The target is a four helix bundle protein from Candidatus Magasanikbacteria.

Target sequence: MEGFKKILKQKMHNFVEKIFLETKNFPKEEIYVTTSQLKRAALSIILNYTEGYARFTEKNQLNFMRTSFGSAKETEYLLYLSKRLNFLPENKYKELNSQLDEINAMLWSEIDSLSNSIDSQKKAPS

Starting minibinder: SEEADVEELKRLLARAVENGGMPTFEDYERAVEIIERLPKDVTTDAAVEFVNENLDPDSPEAKQKRAAIRRQLAQFPPGSGEMALLAILMVLN

Co-folded model of the target and the binder:
Amino acid sequence: MEGFKKILKQKMHNFVEKIFLETKNFPKEEIYVTTSQLKRAALSIILNYTEGYARFTEKNQLNFMRTSFGSAKETEYLLYLSKRLNFLPENKYKELNSQLDEINAMLWSEIDSLSNSIDSQKKAPS
Amino acid sequence: SEEADVEELKRLLARAVENGGMPTFEDYERAVEIIERLPKDVTTDAAVEFVNENLDPDSPEAKQKRAAIRRQLAQFPPGSGEMALLAILMVLN
């Protein structure tokens, strides 16, 4: 489990780093619109995931994990939009979308694991 | 030392700017370690100094970024080094 979280965090970081690098190629007039929205959504994946770690209760951790998943879905749409607007080449879109699909699957697995852990605590013998 | 840690943090922030605004994972982890050792006010001052060194300190942009850094970092409890770094990166970008 510790290794899973480390791997996921590293994958999130590498994905966001790549997004930041790719947005340098976006039209300059998009700095305050599409570029800003995509960078913020992507960085929010890490921010919400990390905040989940900082919380004292698993219920609060789960809430932040779900919010991270929501940020990932927003990023997914913004990547698609960036491709449709021709800001992001098709090959780069496919690479980033594939990385994000993997992050989504791992994040969902952790959400499910955390939800099950919460249920187990409620059923623990007295 | 605290002074050496502040200097290294500023270097890591500069490297992040050169890297498109997001540090490499190695630099990210190193910056978090440094921030977690520093008093929160020292981290805040270092980030504010970084803004002053990399923008015109009298510009509206610099004033906004310094205020945002102070506001954001004031919200975090001790031991929130990763959150502090992410907030700094958000403001710088």

All structures and outcomes here are computed, with each swap judged by scoring a modelled interface rather than by experiment.

## Design 1: positions 22, 24 and 86

The binder receives M22→R, T24→S and L86→M. Its loop residue M22 lies against target H13, V16, E17, F20 and L43, the T24 backbone hydrogen-bonds to target H13, and L86, on helix 5, meets target I46, L47 and T50.

The design scores far below the starting sequence, and no reliable complex emerges. A charged arginine in the largely nonpolar site of M22 is a plausible cause, though the swaps cannot be separated.

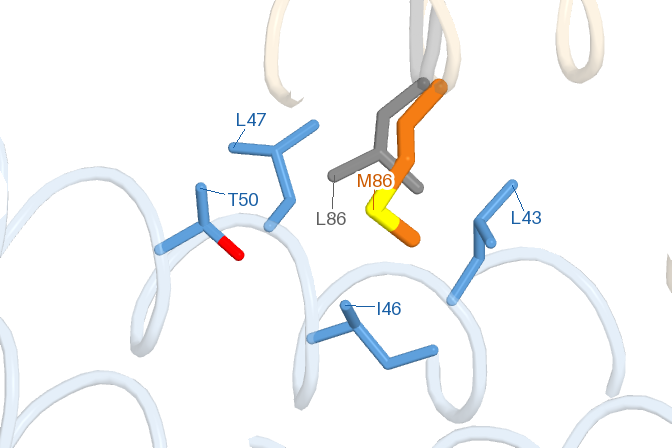
L86→M overlaid on the earlier pose near target L43, I46, L47 and T50, with the old side chain gray, the new one orange and target residues blue. Throughout, dashed lines are the polar contacts of just the one model drawn; the text counts only contacts that most of the models share.

## Design 2: positions 23, 82 and 83

The swaps are P23→V, E82→A and M83→F. The binder's P23 makes a backbone hydrogen bond to target H13. On helix 5, E82 forms a salt bridge with target K9 and touches T50, while M83 rests on target L47, T50 and E51.

The modelled interface deteriorates sharply, and the binder's placement becomes uncertain. Loop shape, charge pairing and bulk all change together, so any could be responsible.

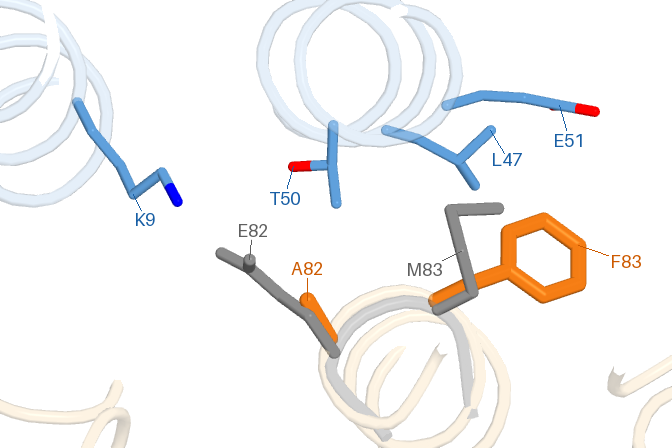
M83→F and E82→A overlaid on the earlier pose, with target K9, L47, T50 and E51.

## Design 3: position 82

Here E82→A is made alone, replacing the binder's salt-bridge partner for target K9.

By the score, the design is far inferior. Alanine only grazes target T50 and cannot pair with the lysine, which suggests that an acidic group matters here.

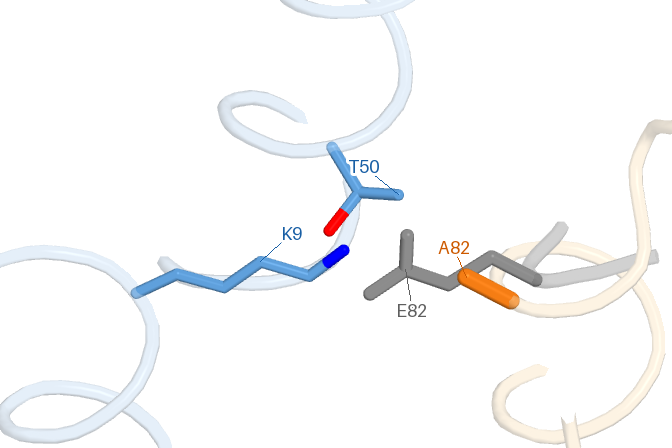
E82→A beside target K9 and T50.

## Design 4: positions 25, 82 and 93

This design combines F25→L, E82→D and N93→Q. The binder's F25, on helix 2, sits against target Q10 and H13 and hydrogen-bonds to H13 through its backbone. E82 pairs with target K9, and the terminal N93 touches target F20 and K39.

The modelled interface improves. L25 retains the phenylalanine's contacts, D82 keeps the salt bridge and the contact with T50, and Q93 stays on F20. Each swap preserves chemical character while adjusting size, perhaps giving a closer fit, but none can be credited individually. All three carry forward into the parent sequence, the best design so far and the basis for further swaps.

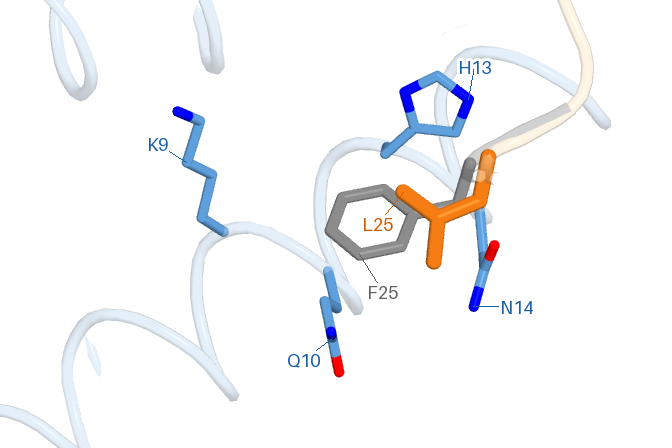
F25→L with target K9, Q10, H13 and N14.

## Design 5: positions 22, 82 and 86

M22→F, D82→A and L86→F alter the binder's contacts with the target patch around V16 and F20, with K9, and with I46, L47 and T50, respectively.

The result falls far below the parent sequence. F22 reaches the same residues as methionine, but A82 has no lasting contact, F86 keeps only L47, and the binder's M90 loses target R40. The missing salt bridge may be explanation enough, given design 3, although the rings may also fit poorly.

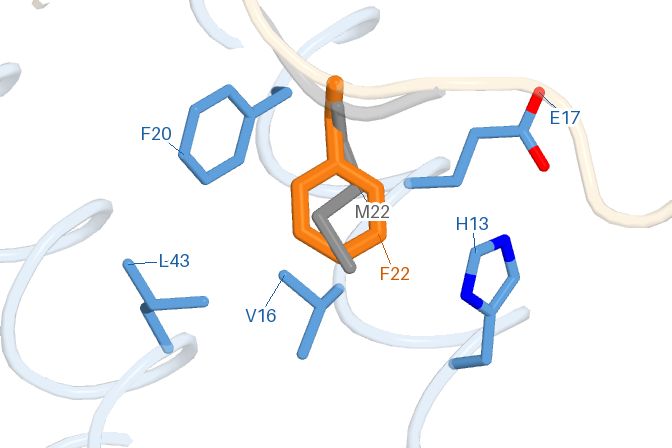
M22→F among target H13, V16, E17, F20 and L43.

## Design 6: positions 20, 28 and 83

The swaps are G20→L, Y28→T and M83→R. The binder's loop residue G20 lightly brushes target F20, L21, K24 and K39. Y28, on helix 2, leans on target H13, and M83 covers target L47, T50 and E51.

This design is greatly inferior by the score and yields no dependable binding geometry. Leucine may crowd the loop, threonine lacks the ring that meets H13, and arginine brings charge close to L47. Their separate effects are unknown.

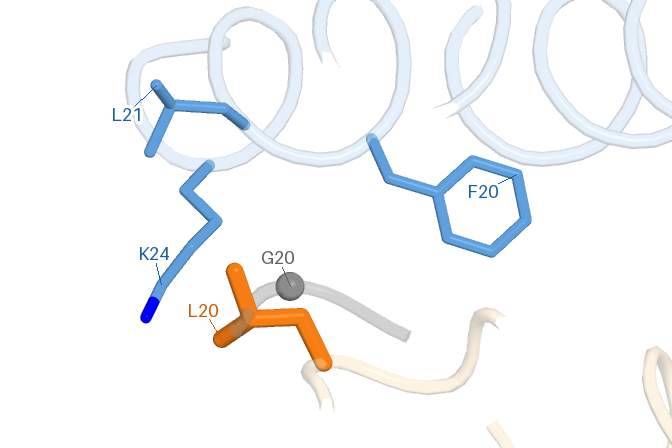
G20→L near target F20, L21 and K24.

## Design 7: position 23

P23→A changes a binder loop residue whose backbone hydrogen-bonds to target H13.

The modelled interface deteriorates severely, with no trustworthy placement of the binder. Alanine has the same backbone carbonyl, so the contact alone does not explain this. Proline's ring probably holds the loop in shape, a role that valine in design 2 could not fill either.

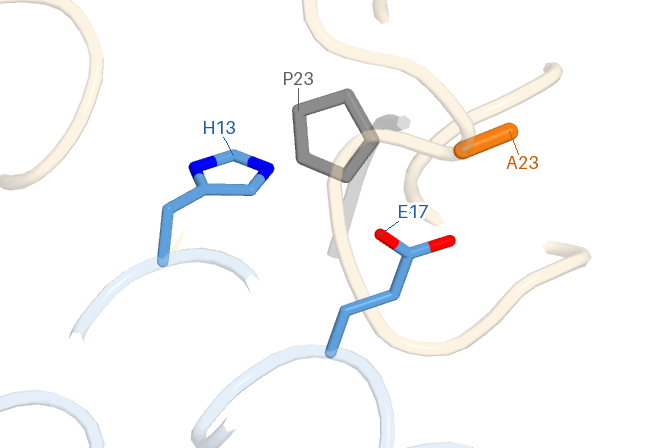
P23→A overlaid on the earlier pose, beside target H13 and E17.

## Design 8: position 25

With L25→T, the binder exchanges a leucine that lies along target Q10 and H13 and bonds to H13 through its backbone.

The design scores well below the parent sequence. Threonine keeps the backbone bond and adds a hydrogen bond to target N14, but gives up the side-chain packing. The nonpolar cover that phenylalanine and leucine both provide appears to be worth more than the new polar contact.

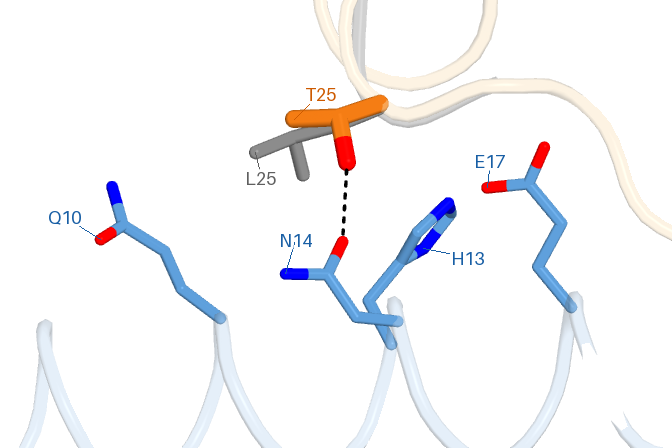
L25→T with target Q10, H13, N14 and E17.

## Design 9: positions 22, 86 and 90

This design carries M22→L, L86→F and M90→E. The binder's M22 and M90 both touch target L43, with M90 also meeting R40 from helix 5, while L86 sits on target I46, L47 and T50.

It proves far inferior by the score, and the model finds no convincing complex. Glutamate might pair with R40, but would also put a charge against L43. The altered shapes at 22 and 86 could equally be at fault.

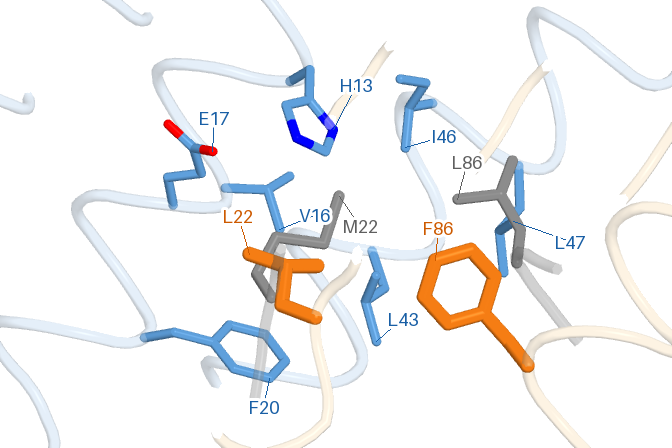
M22→L and L86→F with target H13, V16, E17, F20, L43, I46 and L47.

## Design 10: position 89

L89→I replaces a leucine on binder helix 5 that makes only glancing contact with target L43.

The design scores above the parent sequence. Isoleucine settles against L43, probably because branching nearer the backbone puts the same nonpolar bulk where the target can meet it. I89 joins the parent sequence.

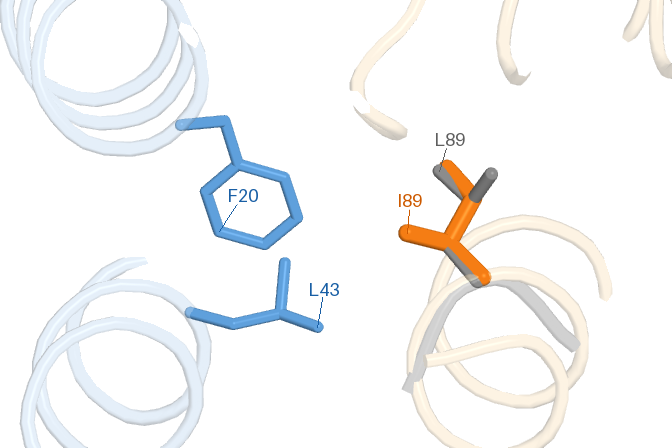
L89→I beside target F20 and L43.

## Design 11: position 93

The swap is Q93→K. In the current parent sequence, the binder's Q93 rests on target F20 and hydrogen-bonds to target K39.

The modelled interface deteriorates greatly, leaving the binder without a credible position. The amides of asparagine and glutamine can accept a hydrogen bond from K39, whereas another lysine cannot and is likely to repel it.

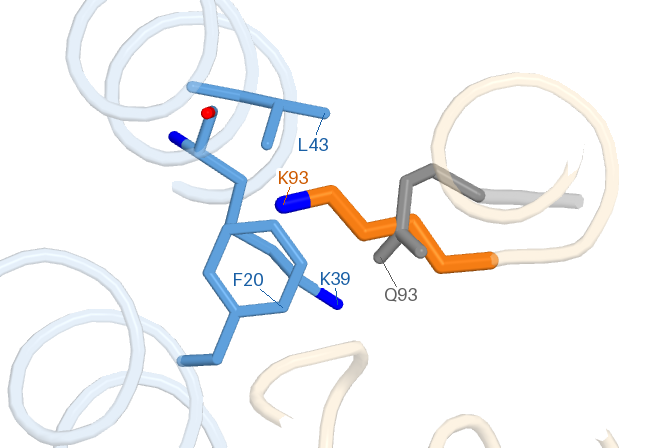
Q93→K overlaid on the earlier pose, near target F20, K39 and L43.

## Design 12: positions 25, 28 and 86

L25→T, Y28→H and L86→P are made together. The binder's L25 and Y28 both contact target H13, and L86 lies on target I46, L47 and T50.

The design lands far below the parent sequence and docks differently. T25 now meets target Y32, P86 meets target L43, and H28 has no persistent partner. Proline may distort helix 5, but L25→T is already costly alone, so the blame cannot be assigned.

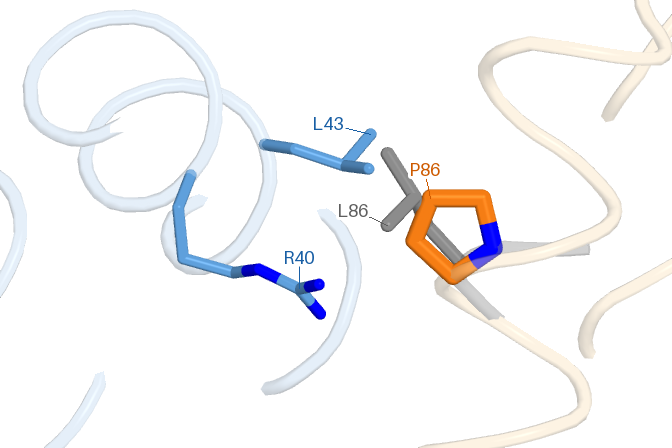
L86→P with the old binder overlaid on the new pose, near target R40 and L43.

## Design 13: position 89

I89→M exchanges the binder's branched contact with target L43 for a longer, flexible chain.

By the score, methionine is much inferior. Like the original leucine, it only skims L43. This suggests that the site responds to shape as well as hydrophobicity, though the contacts do not explain why the loss is so large.

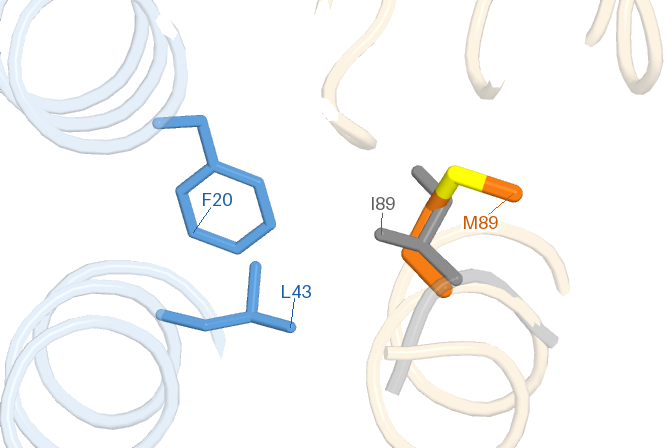
I89→M beside target F20 and L43.

## Design 14: positions 20, 28 and 29

The swaps are G20→A, Y28→V and E29→D. The binder's G20 lies loosely by target F20, L21, K24 and K39, Y28 presses on target H13, and E29, on helix 2, just reaches target Q10.

The modelled interface deteriorates markedly as the binder shifts, and A20 and V28 make only faint contacts. Target K9 now pairs with D29 instead of D82 and also touches L25. Binder D82 and M83 both leave target T50, with D82 moving onto L47, and binder E36 approaches the like-charged target E51. The new salt bridge apparently cannot offset this rearrangement.

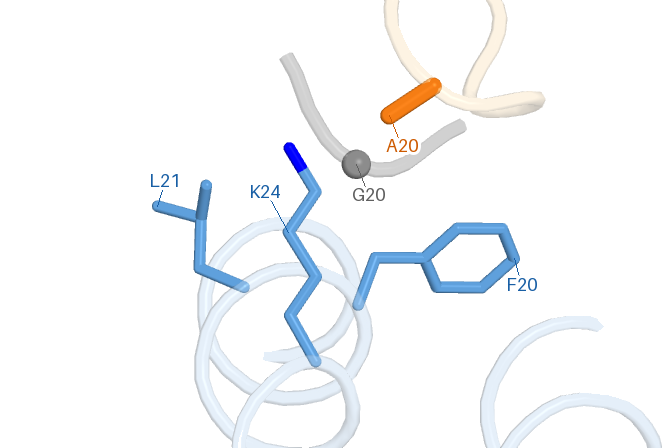
G20→A near target F20, L21 and K24.

## Design 15: position 22

M22→G removes the binder side chain that spans target H13, V16, E17, F20 and L43.

The design scores far below the parent sequence, with no well-defined complex. Glycine presumably leaves this broad patch uncovered and loosens the loop, which points to methionine as an anchor.

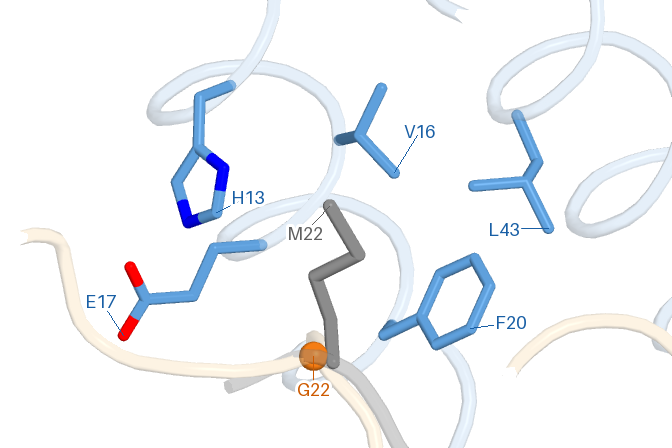
M22→G overlaid on the earlier pose, with target H13, V16, E17, F20 and L43.

## Design 16: position 89

I89→G takes away the side chain with which this part of binder helix 5 meets target L43.

The outcome is far inferior by the score, and the docking becomes unreliable. Glycine offers nothing to pack with and favors helices poorly, so both the contact and the helix may suffer.

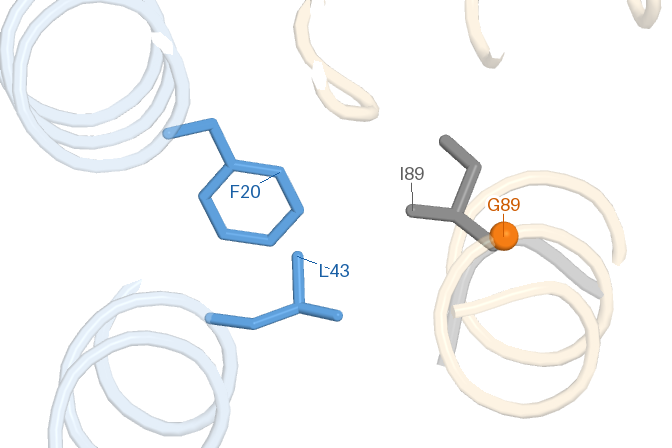
I89→G overlaid on the earlier pose, near target F20 and L43.

## Design 17: position 29

E29→D, made alone, shortens a binder side chain in marginal contact with target Q10.

The modelled interface is essentially unchanged, and the parent sequence keeps E29. Aspartate makes no stable contact, consistent with a peripheral position. The loss in design 14 therefore probably involves the swaps at 20 or 28.

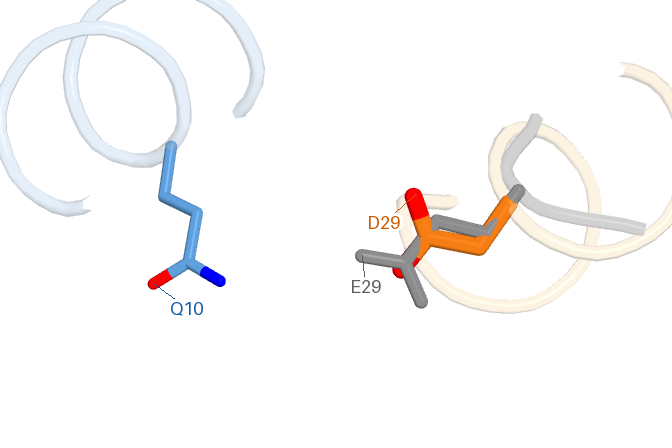
E29→D near target Q10.

## What the predictions favor

Design 10 is the best overall. With F25→L, E82→D, L89→I and N93→Q, it scores far above the starting sequence, and its interface is modelled with confidence.

Final sequence: SEEADVEELKRLLARAVENGGMPTLEDYERAVEIIERLPKDVTTDAAVEFVNENLDPDSPEAKQKRAAIRRQLAQFPPGSGDMALLAIIMVLQ

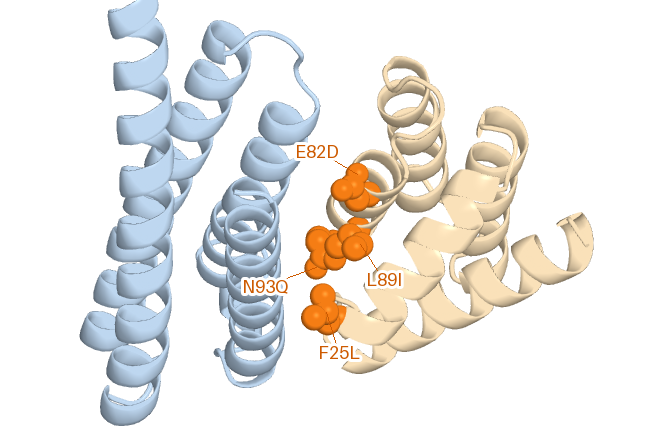
The final complex, with the target pale blue, the binder pale orange and side chains that differ from the start as orange spheres.

The predictions favor nonpolar cover over two adjoining parts of the target. Binder M22 spans the patch around target V16, F20 and L43, with P23 probably shaping its loop and L25 and Y28 lying against target H13. From helix 5, M83, L86, I89 and M90 cover the stretch containing target L43, I46, L47 and T50. Isoleucine is the best residue tried at 89. The preferences for G20, Y28, M83, L86 and M90 are less certain, since these change only alongside other swaps.

Around this core, the models favor an acid at binder position 82 for target K9 and a neutral amide at 93 beside target F20 and K39, while binder N19 keeps its hydrogen bond to target E17. They argue against glycine at 22 or 89, alanine at 23 or 82, methionine at 89, lysine at 93, and trading nonpolar packing at 25 for an extra hydrogen bond.